Nanobody design against a putative ester cyclase from Kribbella

The target was a putative ester cyclase from Kribbella, possibly a single domain of the full protein.

Target sequence: MDHETAEDFYRRYMERCNAHRFDELDEFVHQDVRINDEPAGLDQYAAGLRAMVAPFVDYRWQVLELLVDGDRLAARFNDTGVLRDGRKLETQEFAVYHLDDGKIAEVRGVWVKADTSVLNQLDDA

Starting nanobody: QVQLVESGGGLVQVGGSLRLSCVVSGSTIFVAVLGWYRQAPGKRREMVADIFMFDMTLYAGSVKGRFTISRDNAKKTSYLQMNNVKPEDTGVYYCRLATDKAYWGQGTQVTVSS

Backbone model:
Amino acid sequence: MDHETAEDFYRRYMERCNAHRFDELDEFVHQDVRINDEPAGLDQYAAGLRAMVAPFVDYRWQVLELLVDGDRLAARFNDTGVLRDGRKLETQEFAVYHLDDGKIAEVRGVWVKADTSVLNQLDDA
Amino acid sequence: QVQLVESGGGLVQVGGSLRLSCVVSGSTIFVAVLGWYRQAPGKRREMVADIFMFDMTLYAGSVKGRFTISRDNAKKTSYLQMNNVKPEDTGVYYCRLATDKAYWGQGTQVTVSS
Repeated sequence: MDHETAEDFYRRYMERCNAHRFDELDEFVHQDVRINDEPAGLDQYAAGLRAMVAPFVDYRWQVLELLVDGDRLAARFNDTGVLRDGRKLETQEFAVYHLDDGKIAEVRGVWVKADTSVLNQLDDA
Repeated sequence: QVQLVESGGGLVQVGGSLRLSCVVSGSTIFVAVLGWYRQAPGKRREMVADIFMFDMTLYAGSVKGRFTISRDNAKKTSYLQMNNVKPEDTGVYYCRLATDKAYWGQGTQVTVSS
């Protein structure tokens, strides 16, 4: 897959995710997708994404960088979320993808955690 | 049937440490949100910590820096490491598993002696 085609594919995929239309990921993701080496499958992956965003009024992935090497994609994100009480989350995420027949067959992801007392934590009252 | 069983509760001295475990059966946990909640007598059940897919974690401000949530997907187990406990940490601790539906454990009592 060339870089321009991969950029278009990933942009459309991330638009779908940012619309939280997780029941419509089959255009981009294989039915037997693996997540961090686990044999999740698309239905479980979609359910996991729904569960992840559920506590937030809004949760968005902003792609900061995309690298393409054949059937492999690597992305760096700034993720933002707002809880219903107004508290905010902002953190970085990295994900590596393997494509098979033009669809995501593997995702390996990680959240940036530099200091457990600071990052990926929300203040409460 | 999805079942969550907490263990590791008990009596702990102020400033001490305690580790809670929650074993999940009847479901995988690696894409789920796993959480720990607590309820003190006469108070509402409150969130303590959540761990998400890809290990994003959220903590209540009252436990930030003292408690750590983690999980072992192979053992289908969630952990809450409680360090430097305070009297206000006393309560019943419940584990939670959420996907499209939420499941709760029976709870385990933690009592911090002053």

The site combined a helical stretch from Q44 to M52, strand residues including L89, G109 and W111, and loops carrying I35 to A40, P55 and F56. The nanobody initially met it through T28, F30, V31 and V33 in CDR1, F52, M53, F54 and M56 in CDR2, and D100 in CDR3. Numbering is sequential along each chain and follows no antibody scheme.

All complexes were computed models, so the structures and binding outcomes are predictions, not measurements. Each candidate was compared with the template, the best design up to that point.

Candidate 1. M56Y in CDR2 was predicted to be strongly deleterious. Methionine had packed against the target's F56, L89 and W111. Tyrosine kept the latter two and reached L119 but lost F56, while the binder's F52 left the target's P55. A rigid ring probably fitted this space less well than a flexible chain.

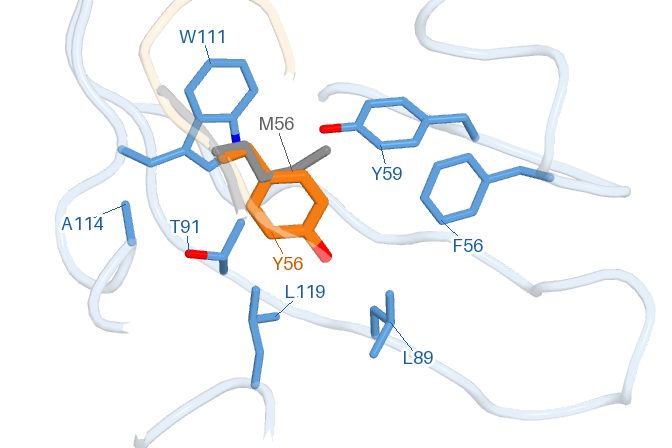
M56Y with target F56, L89, W111 and L119, showing the old side chain in gray, the new one in orange and target residues in blue. The close-ups each come from a single predicted structure, whose polar contacts are dashed; some don't hold up in repeat predictions, and the text doesn't count them.

Candidate 2. M56I also ranked far lower. Of methionine's partners on the target, isoleucine retained only W111. Together with the tyrosine result, this suggested that hydrophobicity was not enough and that a long, unbranched shape mattered.

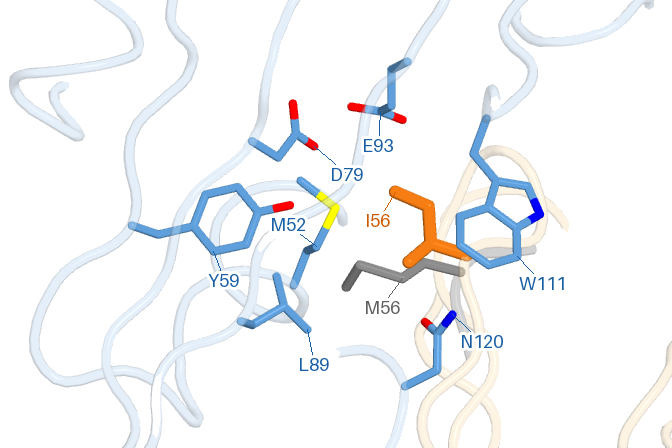
M56I with target M52, L89 and W111.

Candidate 3. F54S in CDR2 was predicted to impair binding severely. Phenylalanine had lain against the target's I35, N36, G109 and W111, whereas the serine variant could not be placed reliably. The ring was probably an anchor that a small polar group could not replace.

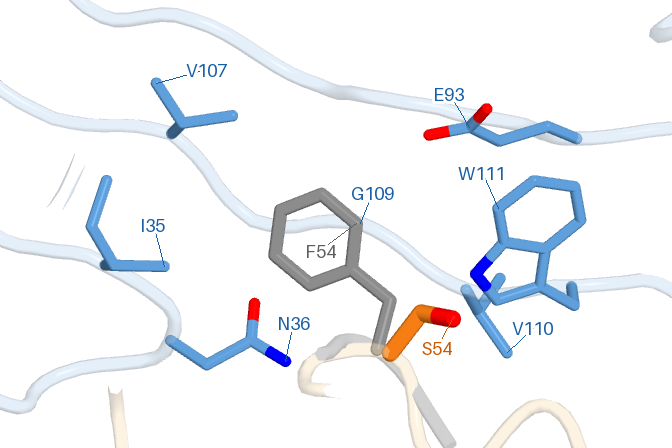
F54S, laid onto the template's pose, with target I35, N36, G109 and W111.

Candidate 4. F30L in CDR1 was predicted to be neutral, and the template stayed as it was. Leucine packed on the target's I35 and E38 instead of E38 and A40, and the binder's T28 lost its hydrogen bond to target Q44. One nonpolar side chain apparently served about as well as the other here.

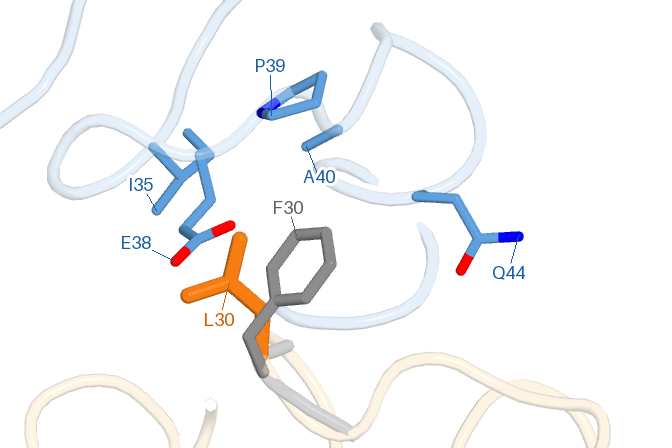
F30L with target I35, E38, A40 and Q44.

Candidate 5. M53Y in CDR2 ranked lower. Both residues contacted G48 and L49 in the target's helix, but only methionine also reached Y45. The bulkier ring may have been unable to settle as closely along the helix.

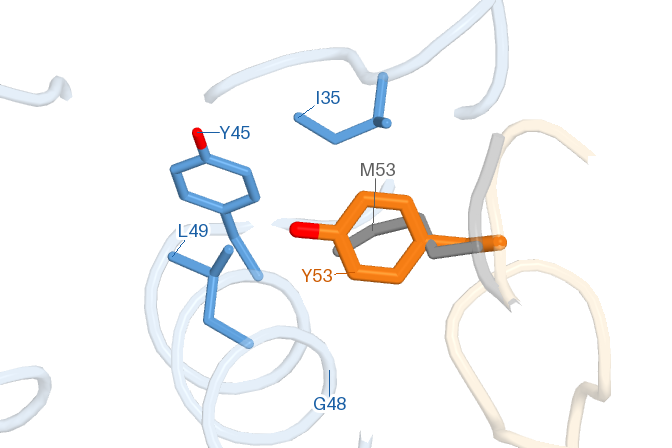
M53Y with target Y45, G48 and L49.

Candidate 6. L58F in CDR2 was predicted to be damaging. Leucine had only grazed the target's F56, L89 and L122. Phenylalanine instead met A114 and T116 in a shifted pose, which also brought the binder's M47 against target L119 and N120. These new contacts apparently did not make up for the displacement.

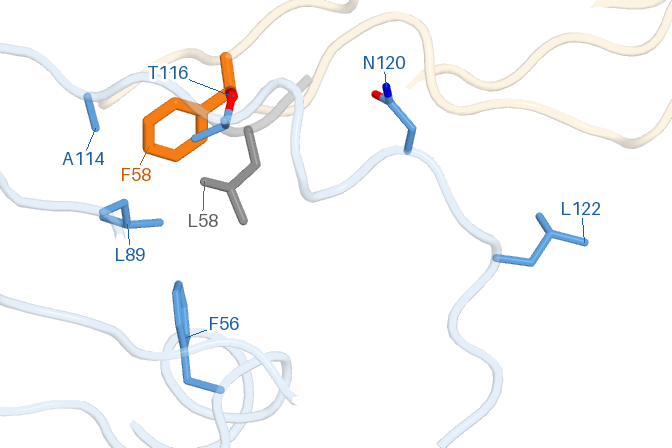
L58F with target F56, L89, A114, T116 and L122.

Candidate 7. L58R was predicted to be highly deleterious, and no dependable binding arrangement emerged. A long, charged side chain plausibly suited leucine's nonpolar surroundings poorly. Although leucine made little contact, neither larger replacement matched it.

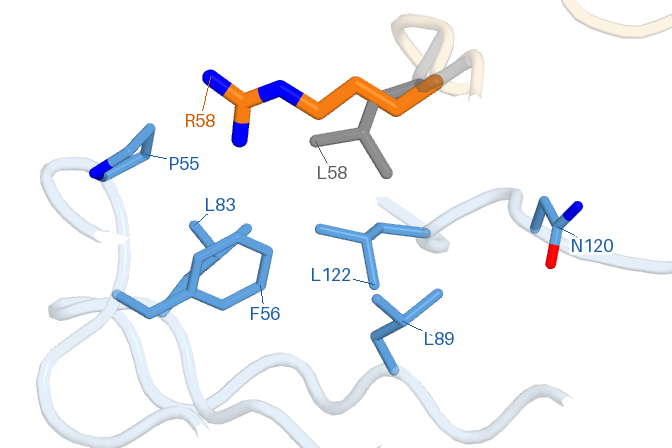
L58R, laid onto the template's pose, with target F56, L89 and L122.

Candidate 8. F52L in CDR2 was predicted to impair binding. Phenylalanine had spanned the target's M52 and P55, while leucine touched only M52. Aromatic faces pack well against proline rings, and that pairing may have been what leucine lacked.

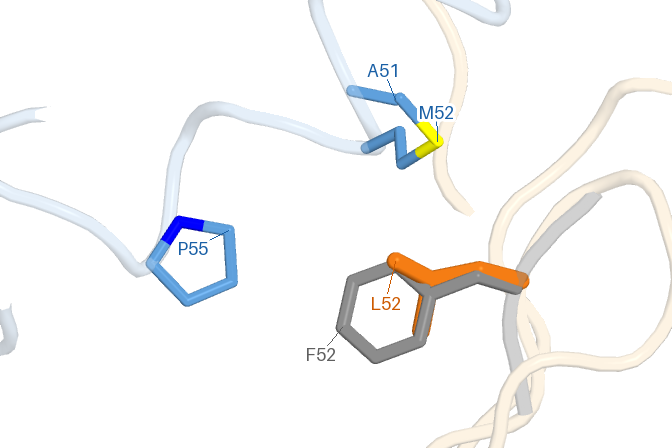
F52L with target A51, M52 and P55.

Candidate 9. F52I likewise ranked lower. Isoleucine kept the target's M52 and added W111, but it too missed P55. This supported the idea that the position needed the reach of a ring.

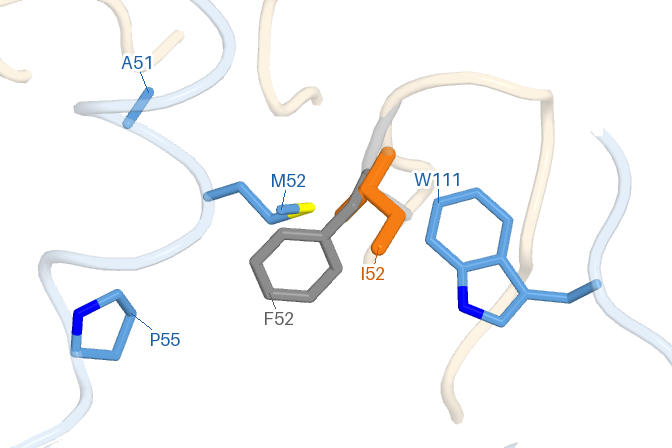
F52I with target M52, P55 and W111.

Candidate 10. F30H was predicted to be beneficial and became the template. Histidine preserved phenylalanine's packing on the target's E38 and A40, added I35, and hydrogen-bonded to the backbone of I35, E38 and P39. The binder's F54 also gained contact with target V107. The advantage probably came from the ring nitrogens, which could engage the loop's backbone as neither phenylalanine nor leucine could.

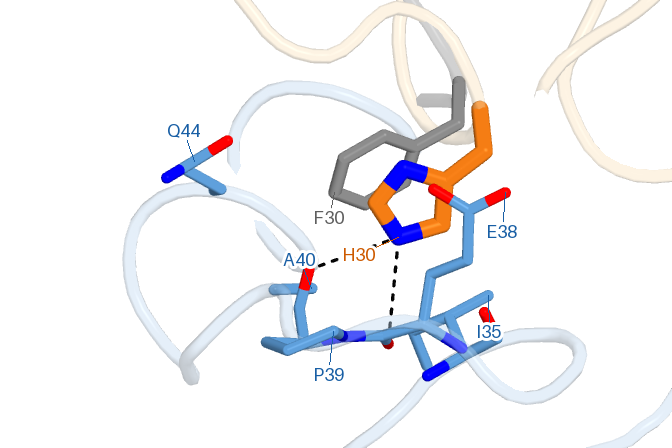
F30H with target I35, E38, P39 and A40.

Candidate 11. D100R in CDR3 was predicted to be tolerated, with no gain, and was not kept. Aspartate had packed on the target's A47 and formed a salt bridge with R50, whereas arginine merely brushed D43 and A47. Some contacts of the binder's F54 and M56 also lapsed, while its K64 met target N120. That the charge could be reversed suggested the salt bridge contributed little.

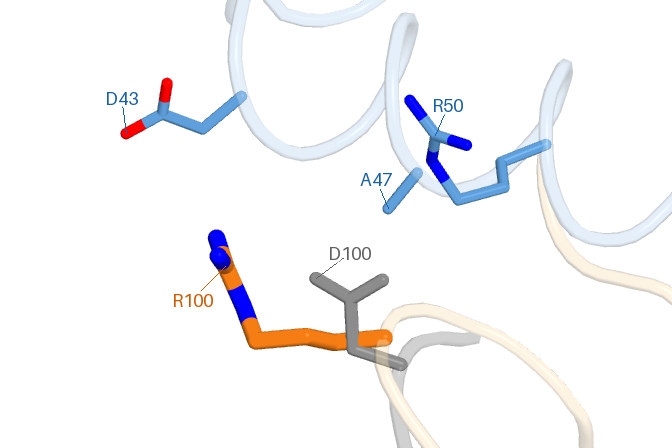
D100R with target D43, A47 and R50.

Candidate 12. D100N ranked level with the template, which kept its aspartate. Asparagine gave up the salt bridge to the target's R50 and made only slight contact with A47. Charge again appeared unimportant, perhaps because water competed for the ion pair.

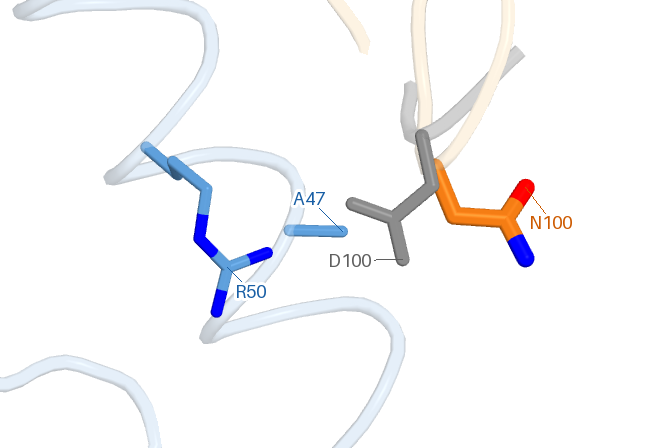
D100N with target A47 and R50.

Candidate 13. V31F in CDR1 was predicted to be very damaging. Phenylalanine kept valine's contacts with the target's I35 and Q44 and added A40, but the pose moved. The binder's H30 lost its packing on target I35 and its hydrogen bonds to the I35 and E38 backbone. The extra bulk probably pushed its neighbor out of position.

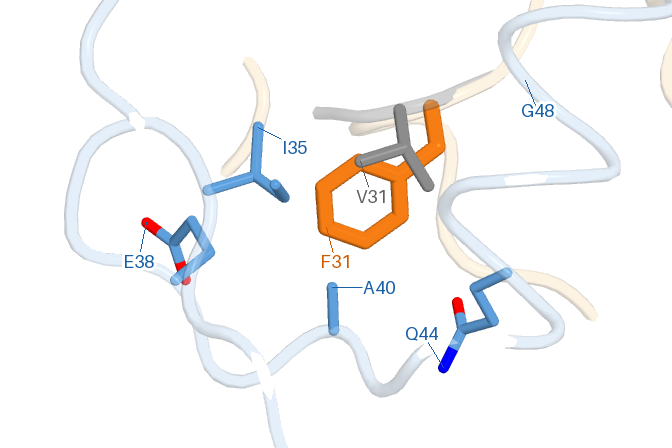
V31F with target I35, E38, A40 and Q44.

Candidate 14. V31G ranked far lower as well. Glycine formed a backbone hydrogen bond with the target's G48 but gave up the packing on I35 and Q44, and the binder's H30 lost the same interactions as with V31F. Valine thus seemed to be the size needed to fill this space and support the histidine.

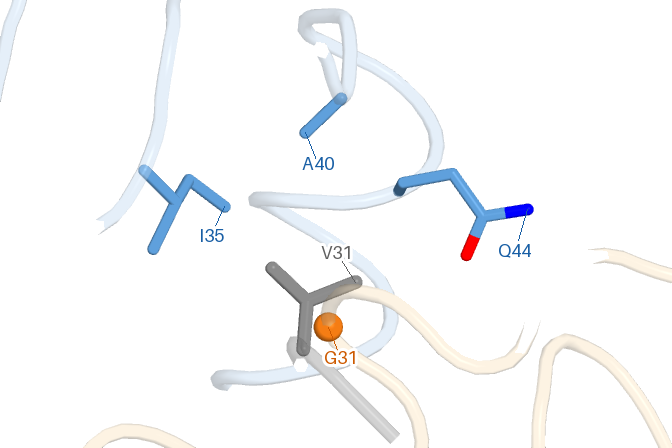
V31G with target I35, A40 and Q44.

Candidate 15. F52L, now on the H30 template, was predicted to be deleterious. Leucine again held the target's M52 and lost P55. The binder's F54 also gained target E93 but lost V107, V110 and a backbone hydrogen bond to W111, so the ring at 52 may have helped to seat the rest of CDR2.

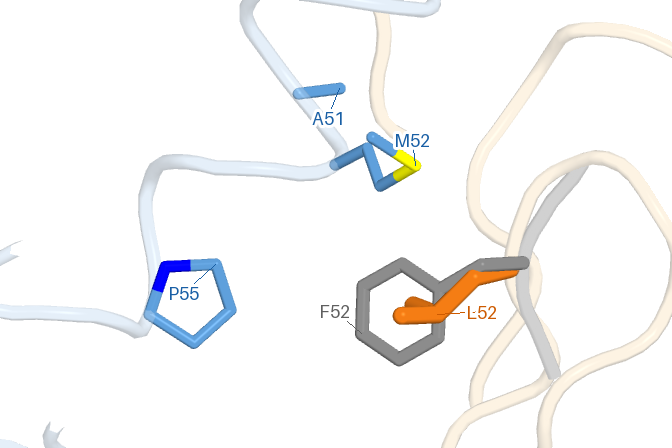
F52L with target A51, M52 and P55.

Candidate 16. T99L in CDR3 was predicted to improve binding and was carried forward. Threonine had scarcely reached the target's A47 and A51, whereas leucine packed on A47. The binder's D100 lost both its own contact with A47 and its salt bridge to target R50. Nonpolar cover for this part of the helix was apparently worth more than the ion pair.

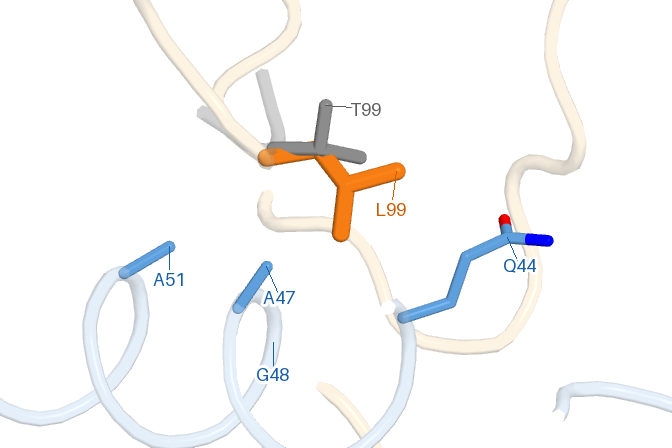
T99L with target Q44, A47, G48 and A51.

Candidate 17. V33A in CDR1 was predicted to be neutral and was not adopted. Alanine largely withdrew from the target's A51, which the binder's F52 then contacted. Other contacts were traded: the binder's M56 exchanged target L89 for M52, its L58 gained P55, and its F52 and K64 lost F56 and D123, respectively. This repacking may have offset the smaller side chain.

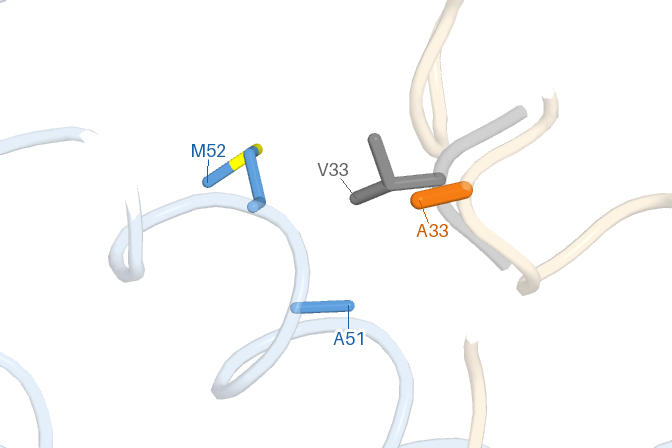
V33A with target A51 and M52.

Candidate 18. H30F ranked lower, so histidine stayed. In this template it packed on the target's I35, E38 and A40 and hydrogen-bonded to the P39 backbone. Phenylalanine packed on E38, P39 and A40 without that bond. The pose shifted, and the binder's T28 and K64 lost target Q44 and D123, respectively. The reversal reinforced the case for a polar ring.

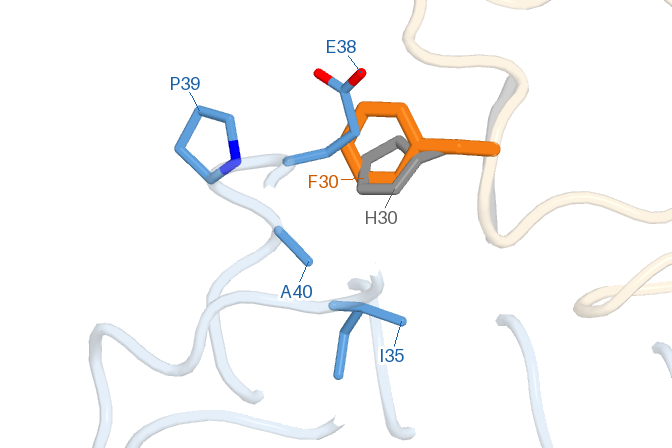
H30F with target I35, E38, P39 and A40.

The best design overall was candidate 16, carrying F30H+T99L. It ranked far higher than the starting nanobody, and its interface was predicted with confidence.

Final nanobody: QVQLVESGGGLVQVGGSLRLSCVVSGSTIHVAVLGWYRQAPGKRREMVADIFMFDMTLYAGSVKGRFTISRDNAKKTSYLQMNNVKPEDTGVYYCRLALDKAYWGQGTQVTVSS

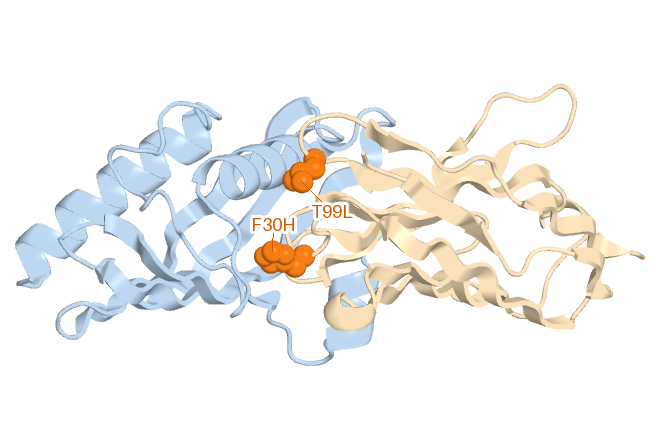
The final complex, with the target in pale blue, the binder in pale orange and the F30H and T99L side chains as orange spheres.

The predictions favored a binder built around a hydrophobic CDR2 of closely fitting shapes. That meant phenylalanine at 52 against the target's M52, P55 and F56, and at 54 against I35, N36 and G109. It also meant flexible methionines, at 53 along target Y45, G48 and L49 and at 56 among F56, L89 and W111. Leucine was preferred at 58, finally resting on target L83.

Around this core, the models favored histidine at 30 to hydrogen-bond with the target's loop backbone, valine at 31 against I35 and Q44, and leucine at 99 over A47. The binder's T28, Y59, G61 and K64 made further contacts but were never varied. Position 33 tolerated alanine, and position 100 showed no charge preference.

The predictions argued against rings at 31, 53, 56 and 58, smaller side chains at 31, 52 and 54, isoleucine at 56 and arginine at 58. Added bulk was particularly unhelpful where it moved the binder out of its established pose.